# Fitting a nanobody to a fungal ricin B lectin domain

The surface covered by this nanobody was a patch of strands and adjoining loops on a ricin B lectin domain-containing protein from Agaricomycetes. It drew on stretches far apart in the sequence and mixed aliphatic and aromatic side chains with polar and charged ones.

Target sequence: MSQIQTGRYNIVNVKQRTVATLADPNDGTPLSADTSNFVDTAKWNVTRLGNGKYQLQNVGSANYANVVSRPPVGSTVEGRNAPTQWVIQETRVRGQYTIATTDSRLFWGLIDEETGTSVELAGSATDQRNWWIFTPTR

Starting nanobody (a VHH of 116 residues): EVQLQASGGGLVQAGGSLRLSCAASRSVEDLLVLGWYRQAPGKQRELVASILAGVSITYPDSVKGRFAISRDNAENTVYLQMNSLKPEDTAVYYCNTQRGPSTNFWGQGTQVTVSS

Computed backbone of the complex, before any changes:
Amino acid sequence: MSQIQTGRYNIVNVKQRTVATLADPNDGTPLSADTSNFVDTAKWNVTRLGNGKYQLQNVGSANYANVVSRPPVGSTVEGRNAPTQWVIQETRVRGQYTIATTDSRLFWGLIDEETGTSVELAGSATDQRNWWIFTPTR
Amino acid sequence: EVQLQASGGGLVQAGGSLRLSCAASRSVEDLLVLGWYRQAPGKQRELVASILAGVSITYPDSVKGRFAISRDNAENTVYLQMNSLKPEDTAVYYCNTQRGPSTNFWGQGTQVTVSS
Repeated sequence: MSQIQTGRYNIVNVKQRTVATLADPNDGTPLSADTSNFVDTAKWNVTRLGNGKYQLQNVGSANYANVVSRPPVGSTVEGRNAPTQWVIQETRVRGQYTIATTDSRLFWGLIDEETGTSVELAGSATDQRNWWIFTPTR
Repeated sequence: EVQLQASGGGLVQAGGSLRLSCAASRSVEDLLVLGWYRQAPGKQRELVASILAGVSITYPDSVKGRFAISRDNAENTVYLQMNSLKPEDTAVYYCNTQRGPSTNFWGQGTQVTVSS
């Protein structure tokens, strides 16, 4: 019931109040924080897969949110032309979610609110800097 | 740029209610952070309500339980319902949207005066 449905969203950081963006279609470009939620680079086609995991494809670049193989804490989330899968789960707060690696150990996070700060994998499931809101958009 | 216009202020007796409105020149669905602030004479402007992404609402303890922020996407308007008003709520009230940590857009203020 608390599952994110397939659709188009802004992905908003709970603590920092900025959105996840992918600025260009170059392979390896880090996802980053921005404040402009009405542009295609801040919009994500989020697909719920048959196994209950998700792919996130940037509307502006058509690239997918991805990460290096077996990523350590601190790894950037990057745009790539190949998809990977993510686990999206509701936190103890209704409407707020983590976005995690498939082993559910590392989570998308933003360390500060500055435009350009990279989205990085963090180890805490309970830090609001690693919590996100999915807001439907056109 | 975003234009914001606050209205609905006035004089009200303690214990009364008032509803402030803020009309926006752009779709409020596209305004990530919406808020109400107030400023009493000689004091700094303070937050009284905010809404993030249409769903995450914050109130300071001084107004929690008495004030309610909401938005109406169809009317392109943000509201502040103020109940159980006290003389210390007397202030100029401003609506606001933020674009990043340092960029704020403010409406013109509307005066709320609560008499004892």

Numbering is sequential along each chain and follows no antibody scheme. Each trial altered the best design so far, called the baseline, and was compared with it. All structures and binding outcomes here were predicted by computation, and none was measured.

## Trial 1: L32Q and S56W

After L32Q in CDR1 and S56W in CDR2, the predicted interface was plausibly less stable. One substitution made an aliphatic position polar, and the other added a bulky ring. Neither the starting nanobody nor the variant could be placed reliably on the target, so contacts could not explain the loss. Both substitutions were dropped.

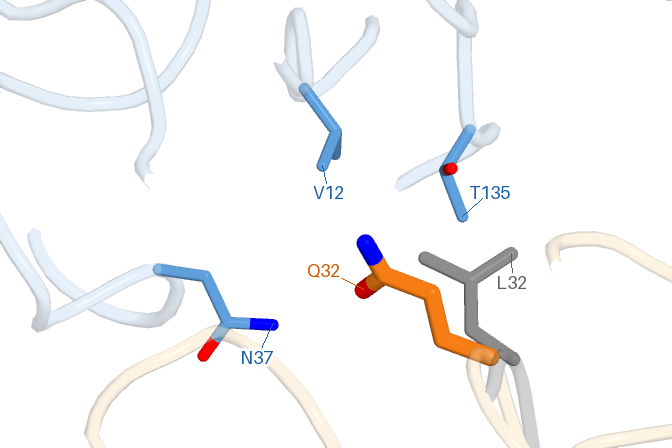
Binder L32Q near target V12, N37 and T135, with the old binder laid onto the new pose, the old side chain gray, the new one orange and target residues blue. Only one of the repeated predictions is pictured each time, with dashes for its possible hydrogen bonds; the text counts only contacts that most of the models share.

## Trial 2: A53D and R99K

With A53D in CDR2 and R99K in CDR3 introduced, the predicted affinity fell. The pair added a carboxylate and exchanged one positive group for another. There was still no dependable pose to interpret, and neither substitution could be blamed alone. The starting design remained the baseline.

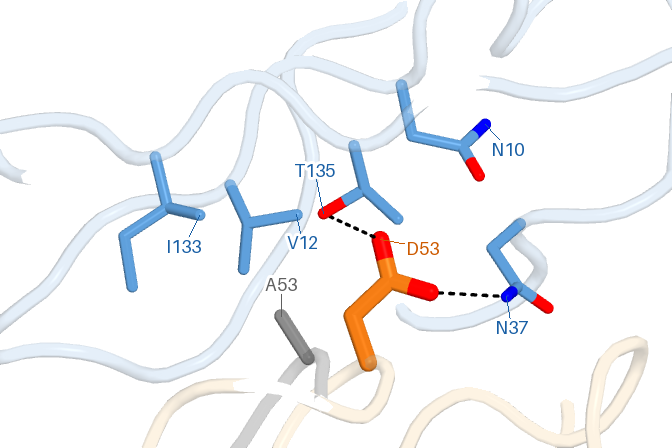
Binder A53D beside target N10, V12, N37, I133 and T135.

## Trial 3: D30Y and V33Y

The variant carrying D30Y and V33Y, both in CDR1, showed a gain in computed affinity. The nanobody now settled into a defined pose. Its Y30 lay against target F38 and hydrogen-bonded to target R138, while its Y33 rested on target R17.

Tyrosine suits such neighbours, offering a broad ring to aromatic or arginine side chains and a hydroxyl to polar partners. The substitutions arrived together, so the credit belonged to the pair, and both entered the baseline.

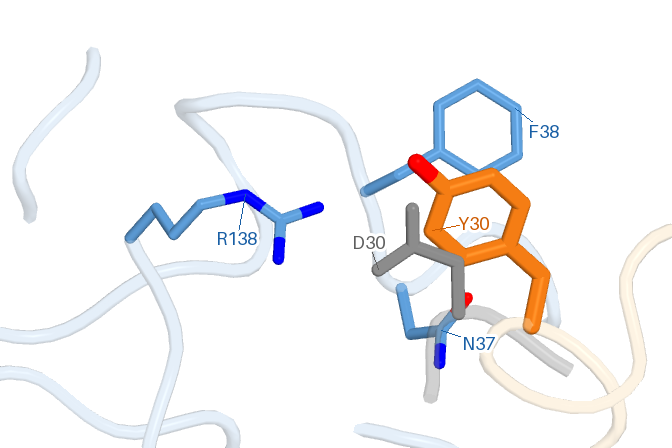
Binder D30Y with target N37, F38 and R138.

## Trial 4: A53S

For A53S in CDR2, predicted binding was far weaker than the baseline's. Binder A53 had nestled against target V12 and I133, with its backbone hydrogen-bonded to target T135. With serine, the pose became uncertain. The added hydroxyl was probably costly to bury between two aliphatic side chains that could not replace its bonds to water. Alanine stayed.

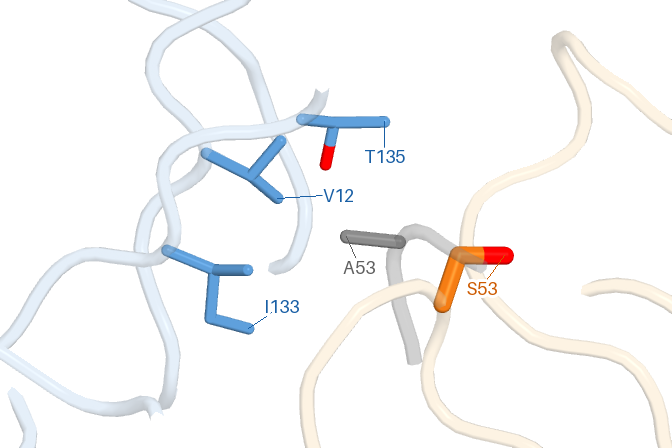
Binder A53S next to target V12, I133 and T135.

## Trial 5: Y33N

The modelled interface after Y33N in CDR1 was plausibly much less stable. The tyrosine had covered part of target R17, and with asparagine no reliable arrangement emerged. A short amide presumably could not supply the same broad surface. This supported a role for binder Y33 in its own right, and it was kept.

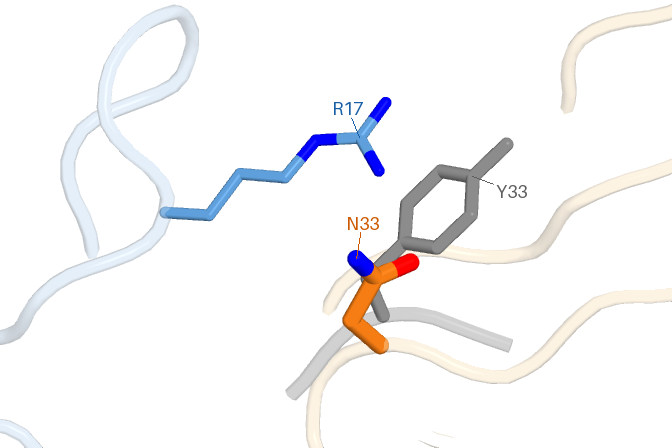
Binder Y33N and target R17.

## Trial 6: L32N

With L32N introduced in CDR1, the expected affinity dropped. Leucine had touched target V19 and N37. Asparagine instead met target V12 and hydrogen-bonded to target N37 and the backbone of target R17, while binder Y30 gained contact with target N37.

The new hydrogen bonds may not have repaid the cost of desolvating an amide and giving up aliphatic packing. The baseline retained leucine.

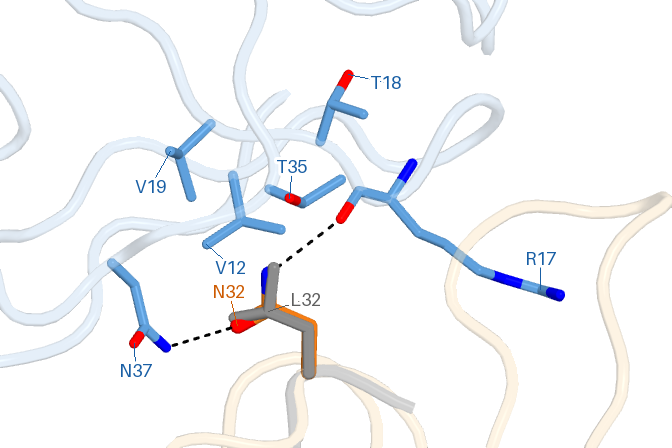
Binder L32N among target V12, R17, V19 and N37.

## Trial 7: G100L

Variant G100L, in CDR3, showed a large loss in predicted affinity. Glycine had only grazed target Q16, R17 and E113, and leucine left the nanobody without a convincing placement. Light contact need not mean spare room: the side chain may have crowded the target, or the loop may have needed backbone angles that favor glycine. The substitution was discarded.

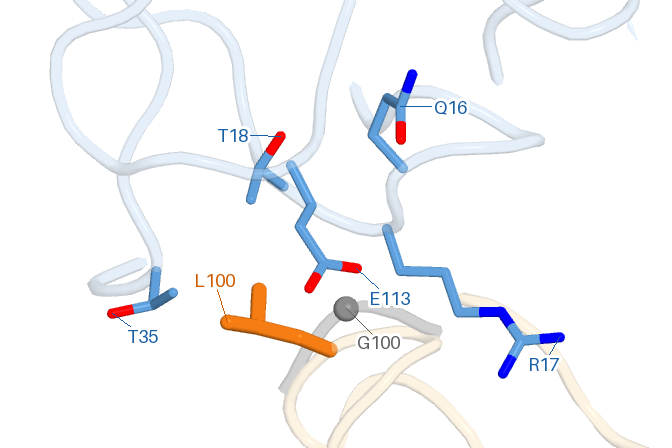
Binder G100L near target Q16, R17 and E113.

## Trial 8: Q98N

The prediction for Q98N in CDR3 was much weaker binding than the baseline's. Glutamine had hydrogen-bonded to target R17, whereas the asparagine variant had no well-defined pose. The amide was preserved on a side chain one methylene shorter, which suggested that reach mattered. Binder Q98 remained.

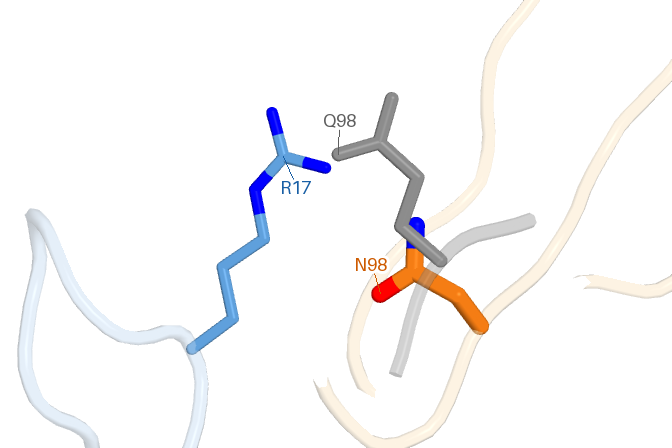
Binder Q98N beside target R17.

## Trial 9: R99W

After R99W in CDR3, the computed interface was plausibly less stable. Arginine had leaned on target T35, and with tryptophan the docking became unreliable. A flexible, charged chain may have fitted this polar spot more easily than a rigid indole, although the contact alone did not settle the reason. Arginine was retained.

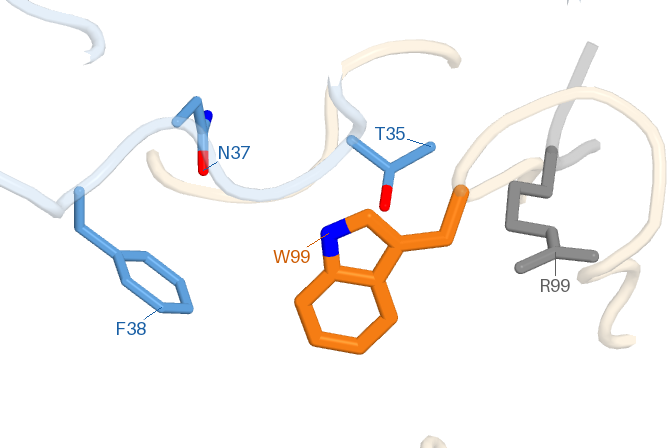
Binder R99W with target T35, N37 and F38.

## Trial 10: S102T

With S102T introduced in CDR3, the predicted affinity held roughly steady. Serine had hydrogen-bonded to target E113 through both its backbone and its side chain. Threonine kept only the side-chain bond, so a small hydroxyl-bearing residue appeared sufficient. With no clear gain, the baseline kept serine.

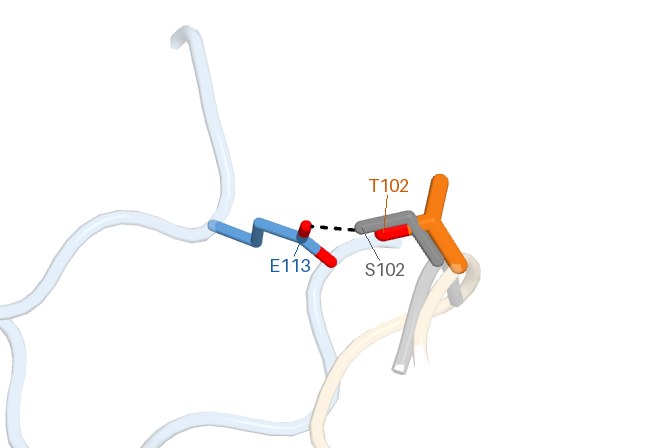
Binder S102T and target E113.

## Trial 11: S102H

Variant S102H, at the same CDR3 position, suffered a large loss in modelled affinity. Where serine had engaged target E113, histidine gave no trustworthy pose. An imidazole can donate a hydrogen bond, but its size and geometry probably kept it from standing in for the hydroxyl of serine or threonine. Serine again stayed.

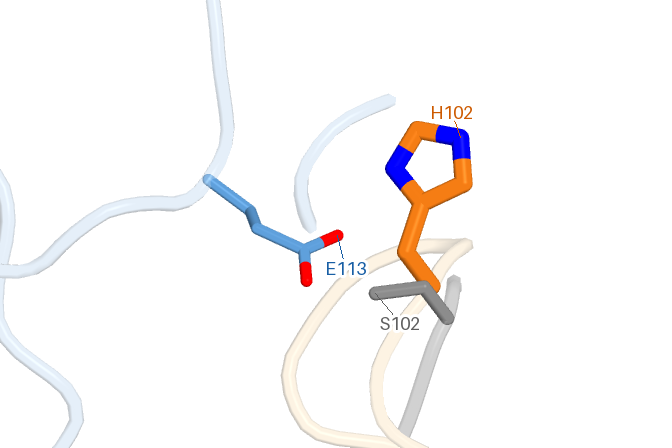
Binder S102H alongside target E113.

## Trial 12: L32I

For L32I in CDR1, predicted binding improved on the baseline. Leucine had contacted target V19 and N37, and isoleucine kept only the latter, so the contacts did not explain the gain. Moving the branch closer to the backbone may have improved the local fit while keeping the position nonpolar. L32I joined the two tyrosines in the baseline.

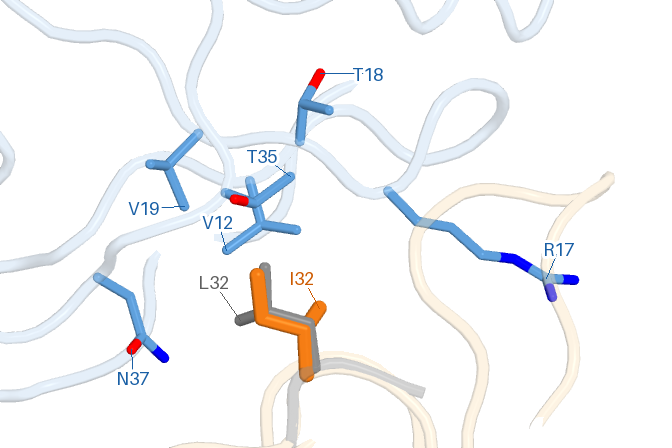
Binder L32I among target V12, R17, V19 and N37.

## Trial 13: I32Y

The predicted interface after I32Y in CDR1 was plausibly far less stable. Isoleucine had sat against target N37, but the tyrosine variant could not be positioned with confidence. Taken with the asparagine result, this suggested a site suited to a medium-sized aliphatic group, with little room for a ring. Isoleucine was kept.

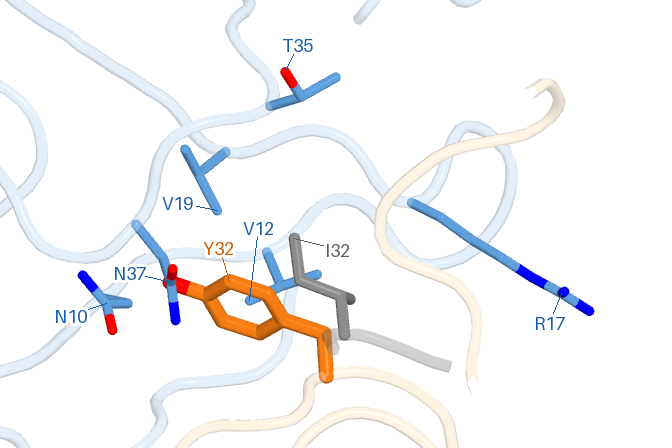
Binder I32Y near target N10, V12, R17, V19, T35 and N37.

## Trial 14: E29D

With E29D introduced in CDR1, the computed affinity fell. Glutamate had formed a salt bridge with target R138, whereas aspartate merely brushed target N37. The charge was unchanged, so the likely cause was a side chain too short to reach the arginine. Glutamate remained in the baseline.

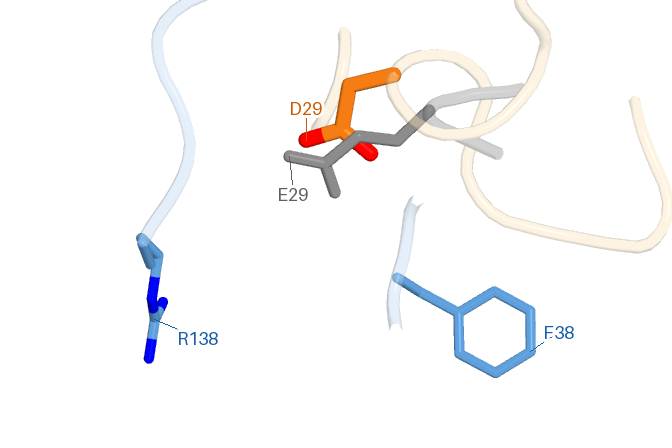
Binder E29D with target F38 and R138.

## Trial 15: P101A

Variant P101A, in CDR3, showed a large gain in predicted affinity. Proline had rested against target Q16 and E113. Alanine lay against target Q16 and R17, and its backbone hydrogen-bonded to the backbone of target Q16 and to target E113. Binder Y30 also picked up contact with target N37.

Proline lacks an amide hydrogen and restricts the main chain. Replacing it probably supplied a donor and let the loop settle against the target. The substitution was carried forward.

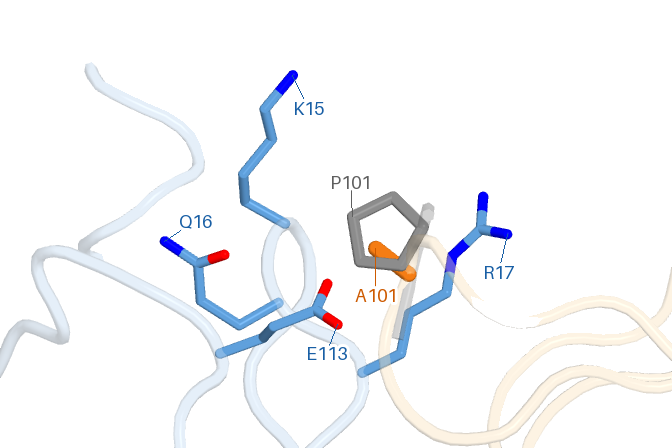
Binder P101A beside target K15, Q16, R17 and E113.

## The best design

The best design carried D30Y, L32I, Y33 in place of V33, and P101A. It had a confidently modelled interface and was predicted to bind far better than the starting nanobody.

Final sequence: EVQLQASGGGLVQAGGSLRLSCAASRSVEYLIYLGWYRQAPGKQRELVASILAGVSITYPDSVKGRFAISRDNAENTVYLQMNSLKPEDTAVYYCNTQRGASTNFWGQGTQVTVSS

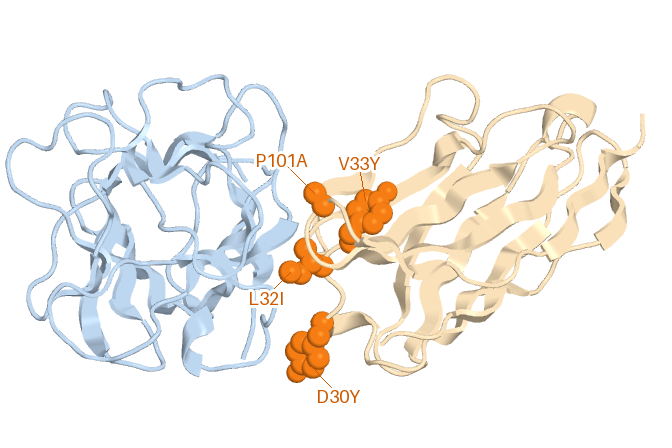
The whole final complex, with the target pale blue, the binder pale orange and the side chains that differ from the start as orange spheres.

## What this target wants from a binder

The predictions favored a binder that gathered all three CDRs around target R17. In the final model, binder I32, Y33, L52 and A101 packed against it, and binder Q98 hydrogen-bonded to it.

In CDR1, they favored tyrosines at 30 and 33, facing target F38 and R17 respectively, although D30Y was never tested alone. Isoleucine did best at 32, beside target N37. Glutamate was preferred to aspartate at 29, though its salt bridge was not among the final contacts.

In CDR2, binder L52, A53 and V55 covered the hydrophobic patch of target V12, V14 and I133, with a small nonpolar residue preferred at 53. Binder S56 added a hydrogen bond to target Q96.

In CDR3, the models favored glutamine at 98, arginine at 99 against target T35, and glycine at 100. They also favored a small residue with a free backbone amide at 101, beside target Q16, and serine or threonine at 102 for target E113.

The predictions argued against polar groups at binder positions 32 and 53, bulky replacements at 32, 99, 100 and 102, shorter side chains at 29, 33 and 98, and proline at 101.